User: This site on a thiamine-binding protein domain-containing protein runs from a helix through a loop into a strand. How does a nanobody grip a surface made largely of small or charged side chains?

Target: MNVVAEISIVPLGTGSPGVGRYVAACVGVLARRGIKHEVTPMGTVVEGNLDDILQAVREMHEVPFGAGAQRVVTTVHIDDRRDKQLTMEGKVRSVQERLGG

Starting nanobody: QLQLVESGGGLVQAGGSLRLSCTASGSTYHMGWFRQGPGKEREFVAVIIVKDGTKYYVDSVKGRFTISRDNAKNTLYLQMNSLKSEDTAVYYCAAVPSSSSSKYEYWGKGTRVTVSS

Folding the sequences together gives this model.
């Protein structure tokens, strides 16, 4: 059963908000694990099995520490609907249909 | 069922080059290469996100290997340059299908690459 989730990983105390390398490495975890995702300005939206996503979040959380961060704030919003199949495309399409109709 | 067919493996001298190919029979979200060396667990090599062409590599191959994809032919490539003996492995093509979204579900049978000194 798939969930849709939004993941935000914010390294703190790095001396610079150096977003490119941390973001790229964290998204690389998702790509290596085969998790469907889209990068957004405020985070990364993912779609997949909940256990797989949570395991990926654990690894993503660790990435900034390996690159020298000393504090990381990670936020995960999970949309878990058990009566229908969720997809990222389906959520966007539902809003678009209501706007058009 | 999604089918993946690899080709291009062989014997090559250190410093040489090979190009691997993998043709997929259906729609995919991610395609990538993994490898398994003698006595080792399978490891990630490179992946391309089909939607936007973004590429990721394991550190040990950066600058030497290039992943690419021909969308019209649904074919994945791995150009391997400056080959080293530690690149000796069976190389597997893997895919995350468009209908599933959380892991590489489909795997080729592999193509062997041997790098000799």
């Amino acid at each position: 059963m798939n969930v849709v989730a939004e993941i935000s990983i914010v390294p703190l105390g790095t001396g610079s908000p150096g977003v490119g390398r941390y973001v790229a490495a964290c998204v690389g975890v998702l790509a290596r694990r085969g998790i469907k995702h889209e990068v957004t300005p405020m985070g990364t939206v993912v779609e997949g099995n909940l256990d797989d996503i949570l395991q990926a979040v654990r690894e993503m959380h660790e990435v900034p520490f390996g690159a020298g961060a000393q504090r990381v704030v990670t936020t995960v919003h999970i949309d878990d609907r058990r009566d229908k199949q969720l997809t990222m495309e389906g959520k966007v399409r539902s809003v678009q249909e209501r706007l058009g109709g | 069922q999604l089918q993946l067919v690899e080709s291009g493996g062989g014997l090559v001298q250190a410093g040489g080059s090979l190009r691997l190919s993998c043709t997929a029979s259906g729609s995919t979200y991610h395609m990538g290469w993994f490898r398994q060396g003698p006595g080792k667990e399978r490891e990630f090599v490179a992946v391309i996100i089909v939607k936007d062409g973004t590429k990721y590599y394991v550190d040990s191959v950066k600058g030497r290997f290039t992943i690419s994809r021909d969308n019209a032919k649904n074919t994945l490539y791995l150009q391997m340059n400056s080959l080293k003996s530690e690149d000796t492995a069976v190389y597997y093509c893997a895919a995350v299908p468009s209908s599933s979204s959380s892991k590489y579900e489909y795997w080729g049978k592999g193509t062997r690459v041997t790098v000799s000194s």

Reply: All structures and outcomes here are computed, not measured. Initially, binder F44, V47 and Y56 rest on the target's helix, binder Y29 and H30 hydrogen-bond to its backbone, and binder K51 forms a salt bridge with target E38. Numbering is sequential along each chain, not by antibody convention.

User: The first candidate has S98A and S101P. Binder S98 has no lasting contact, and S101 grazes the target around K36 and E47. What happens?

Reply: Predicted affinity increases, making this the working design. A98 stays free, while P101 packs against target K36, E47 and G48 and forms a backbone hydrogen bond with K36. Proline may stiffen the loop usefully, though the edits are not separated.

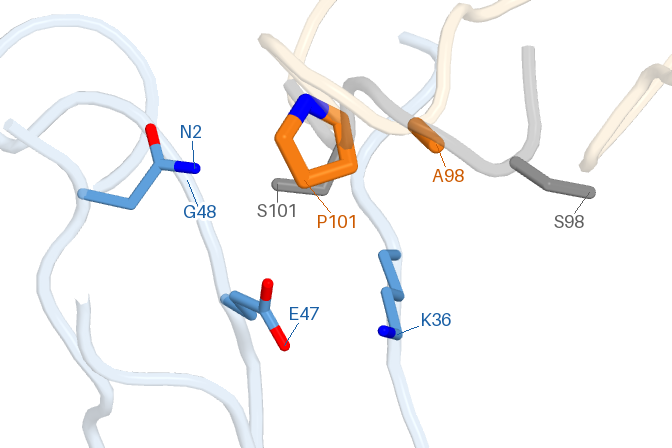
S101P and S98A, with old side chains gray, new ones orange, and target N2, K36, E47 and G48 blue. Only one of the repeated predictions is pictured each time, with dashes for its possible hydrogen bonds; only those that persist from model to model count as bonds in the text.

User: What about S102D with Y104L? S102 hydrogen-bonds to target N49 and D52; Y104 covers target R33 and G34 and bonds to A31's backbone.

Reply: The modelled interaction gets much weaker, and no reliable pose emerges. Aspartate may repel target D52, and leucine lacks tyrosine's ring and hydroxyl.

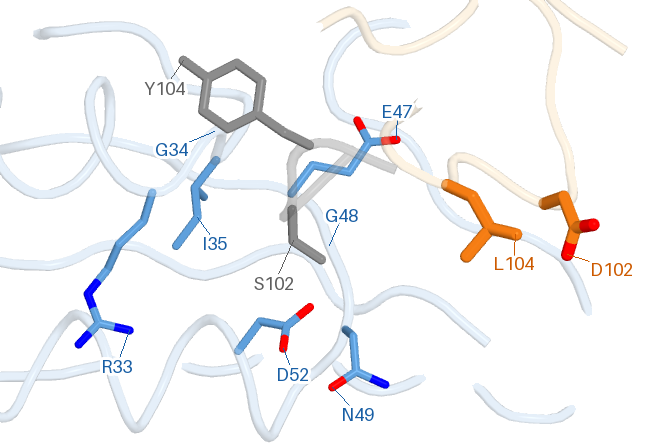
S102D and Y104L overlaid on the earlier pose, near target R33, G34, N49 and D52.

User: And V96I with Y104E? Both old residues touch target G34.

Reply: This candidate comes out far behind in the prediction. Its placement is uncertain, so losing the aromatic ring is only a possible cause.

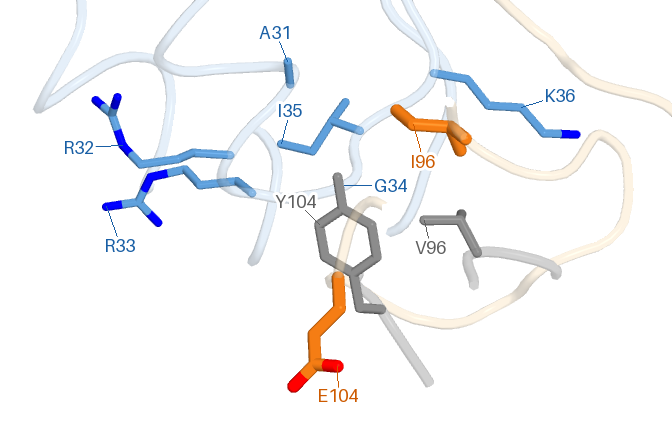
Y104E and V96I beside target A31 through K36.

User: S99 only brushes target N2 and Q85. What does S99Y do?

Reply: It is predicted to weaken binding. Y99 finds no steady partner, and binder P101 loses target E47, suggesting that the bulk disturbs the loop.

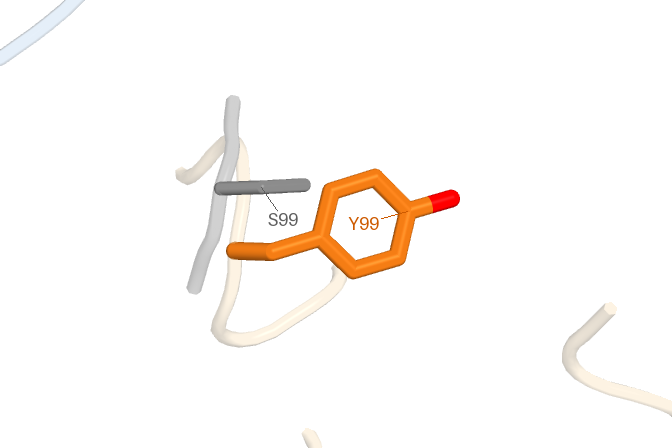
S99Y, with no target residue close enough to draw.

User: K103 makes a backbone-to-backbone hydrogen bond with target G34. How does K103Y fare?

Reply: Predicted affinity decreases sharply. Y103 merely skims target R33, G34 and D52, and neighbouring bonds to target K36 and N49 vanish. Even a backbone contact can apparently depend on the side chain.

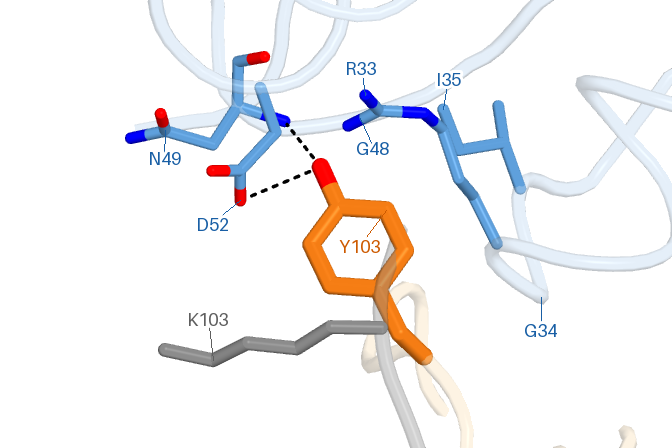
K103Y near target R33, G34 and D52.

User: Suppose P101Y and Y104A replace the proline on target K36 and the ring over target R33 and G34?

Reply: The modelled interaction is far weaker, without a dependable pose. Lost loop stiffness, lost ring packing or both could be responsible.

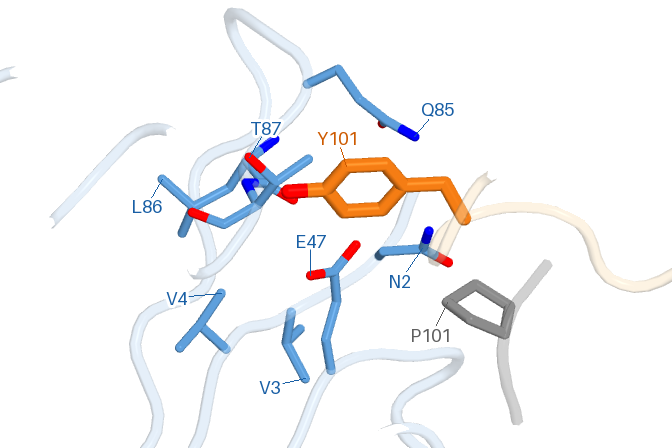
P101Y superimposed on the earlier pose, near target N2, E47 and Q85.

User: What of I49P with P101S? I49 grazes target H37, while P101 lies against target K36, E47 and G48.

Reply: The pair comes out behind in the prediction. P49 has no stable contact, S101 only brushes target G34, and binder K103 loses its bond there, although binder S100 gains bonds to target N2 and Q85. The loop may shift, or the new proline may distort its strand.

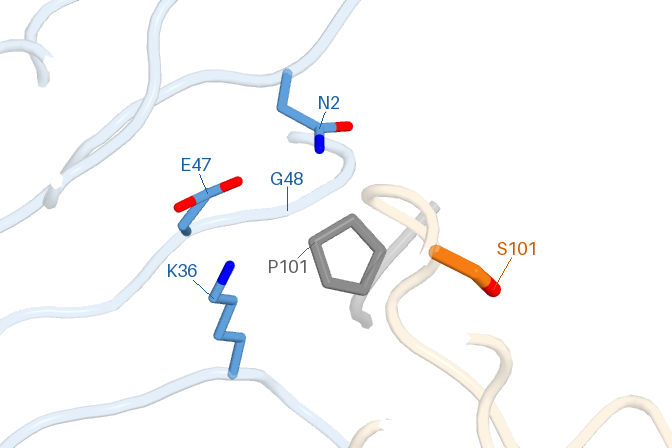
P101S beside target N2, K36, E47 and G48.

User: S102 sits against target G48 and bonds to N49 and D52. What follows from S102Q?

Reply: Predicted affinity decreases. Q102 bonds to target N2 instead, and the backbone bonds to target K36 and G34 disappear. Glutamine is probably too long for serine's niche.

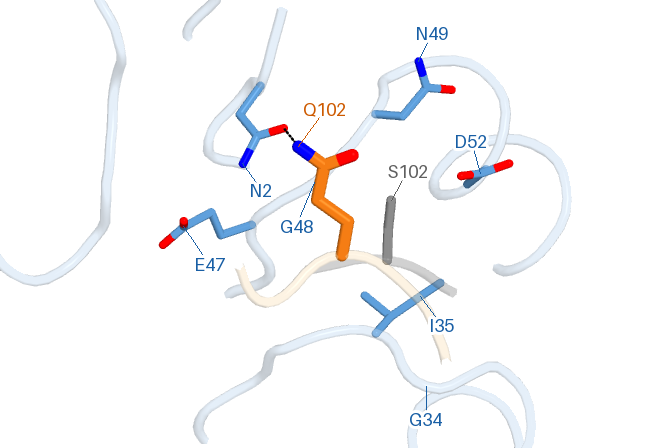
S102Q among target N2, G48, N49 and D52.

User: How about T54S with Y104W? T54 has no regular partner; Y104 bonds to target A31's backbone.

Reply: The modelled interaction gets stronger, and both edits join the working design. W104 still covers target R33 and G34 but bonds to R32's backbone, while binder Y29, I49 and P101 gain contacts. The broader ring plausibly suits the flat surface at glycine, though T54S could contribute.

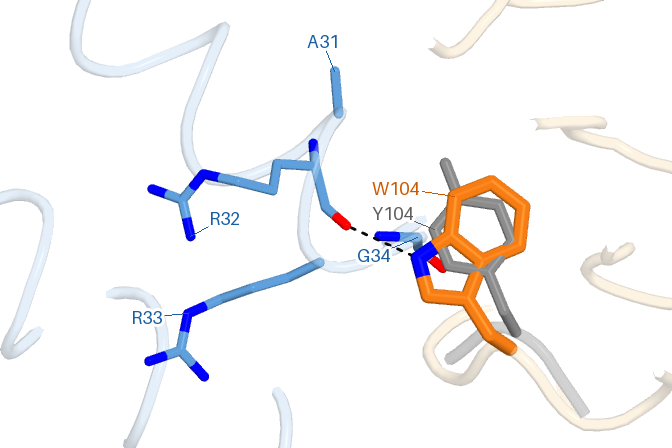
Y104W against target A31, R32, R33 and G34.

User: And P101E with S102Y? P101 holds target K36 and E47, and S102 bonds to target N49 and D52.

Reply: Together they are predicted to weaken binding. E101 makes no lasting contact, and Y102 leans on target G48 and N49 without serine's hydrogen bonds. Target E47 may also repel the glutamate.

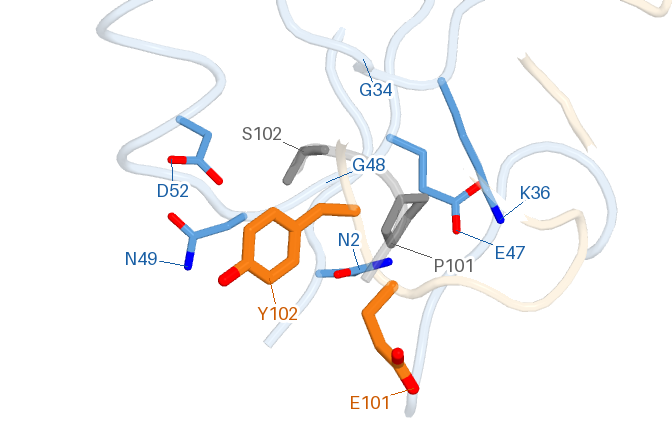
S102Y and P101E near target K36, E47, G48 and N49.

User: P97 has no consistent contact with the target. Does P97S matter?

Reply: Predicted affinity decreases. S97 has no such contact either, so the contacts leave this unexplained.

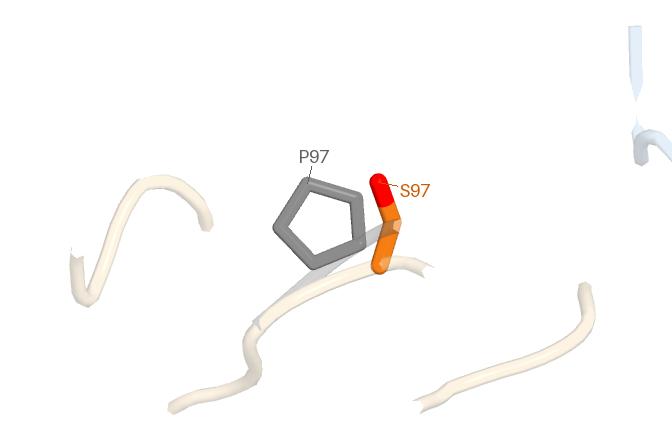
P97S, with the old binder laid onto the new pose and no target residue in range.

User: What if P101S and W104Y restore the starting residues? P101 and W104 bond to target K36 and R32, respectively.

Reply: The modelled interaction gets weaker. S101 bonds to target K36 without proline's packing, and Y104 bonds to target A31 again. Either edit could explain the drop.

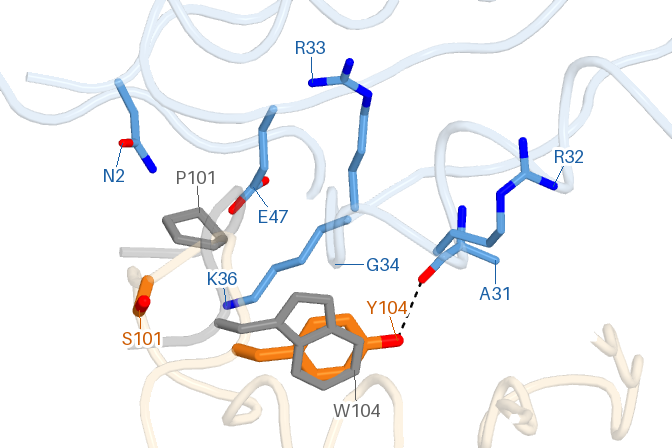
W104Y and P101S with target A31 through G34, K36 and E47.

User: V47 touches target A31, and W104 covers target R33 and G34. What do V47K and W104N do?

Reply: Predicted affinity falls steeply, leaving no trustworthy pose. Burying a charge against alanine and removing the ring are both plausible costs.

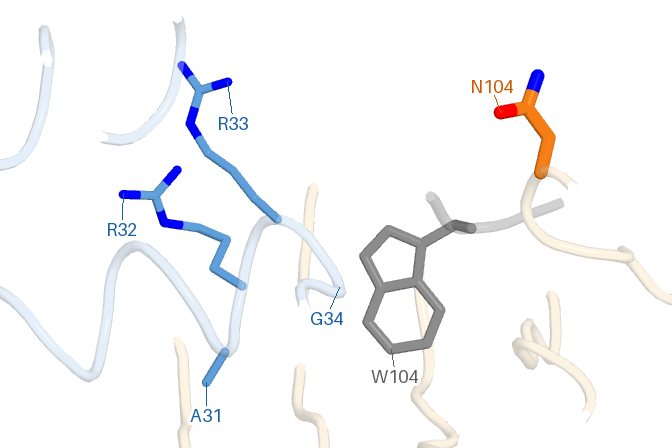
W104N placed on the earlier pose, beside target A31 through G34.

User: S100 lacks a steady partner. How does S100G compare?

Reply: It comes out ahead in the prediction and enters the working design. The backbones of binder G100 and P97 now hydrogen-bond to target K36, and binder V96 packs against it. Glycine probably lets the loop bend around that lysine.

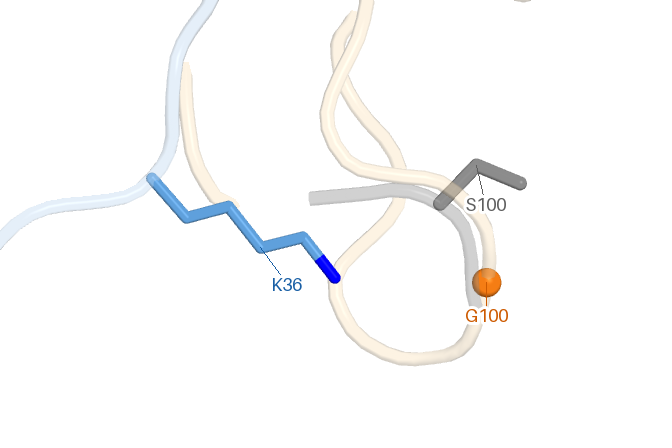
S100G near target K36, with the old binder laid onto the new pose.

User: What about K55T with P97S? K55 has no stable contact, and P97 now has that backbone bond.

Reply: Predicted affinity is about the same, so the working design stays. T55 remains free, and S97 keeps the bond to target K36, which evidently needs no proline.

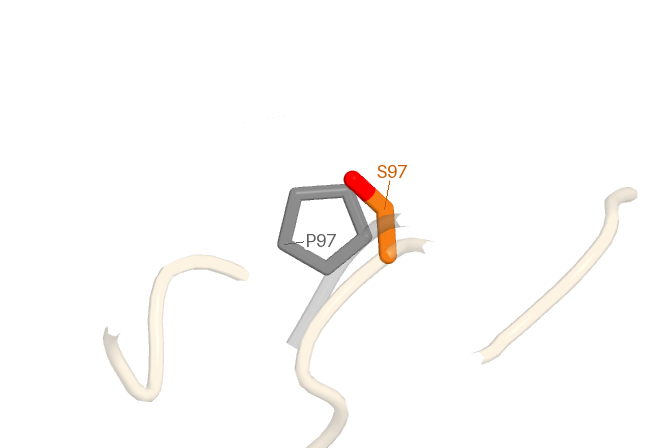
P97S, with no target residue near enough to show.

User: And P97S with E105S, where P97 bonds to target K36 and E105 has no regular partner?

Reply: The modelled interaction is essentially unchanged, and neither edit is kept. S97 retains the bond and S105 stays free, which may explain the tolerance.

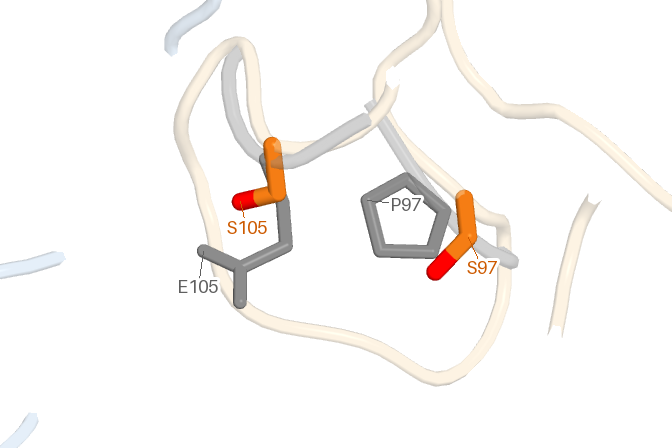
P97S and E105S, with no target residue within drawing range.

User: Y29 lies against target K36 and bonds to H37's backbone; V96 touches target G34 and K36. What happens with Y29F and V96N?

Reply: They are predicted to weaken binding greatly. F29 keeps the packing but lacks the bonding hydroxyl. N96 bonds to target G34's backbone, while binder P97, G100 and S102 lose their bonds to target K36. Either edit may unsettle the arrangement around that lysine.

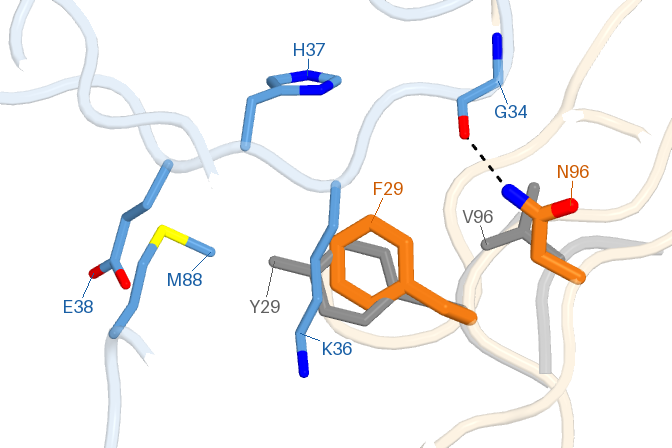
Y29F and V96N near target G34, K36, H37 and E38.

User: Which design is best overall?

Reply: The working design with T54S, S98A, S100G, S101P and Y104W comes out far ahead of the start in the prediction, with moderate confidence in its interface.

Its sequence: QLQLVESGGGLVQAGGSLRLSCTASGSTYHMGWFRQGPGKEREFVAVIIVKDGSKYYVDSVKGRFTISRDNAKNTLYLQMNSLKSEDTAVYYCAAVPASGPSKWEYWGKGTRVTVSS

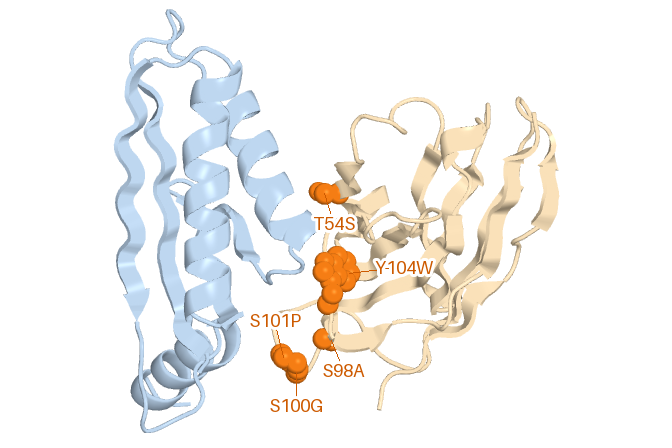
The whole final complex, with the target pale blue, the binder pale orange and side chains that differ from the start as orange spheres.

User: What does this target want from a binder?

Reply: The predictions favor hydrogen bonds to its exposed backbone from R32 to H37, with close packing around its G34 and K36. On the binder, that suggests a hydrogen-bonding aromatic at 104, with tryptophan in the best design, and a loop with glycine at 100, proline at 101, a small hydroxyl at 102 and lysine retained at 103. They also favor keeping Y29 and V96, and a nonpolar residue at 47. Binder H30, F44, K51 and Y56 contribute contacts, but no edit tests them.

The predictions disfavor bulky replacements at 99 and 101 through 103, acidic residues near target E47 and D52, and losing the ring at 104. Much of this rests on paired edits, including everything about acidic replacements and position 104, so individual contributions remain inferences.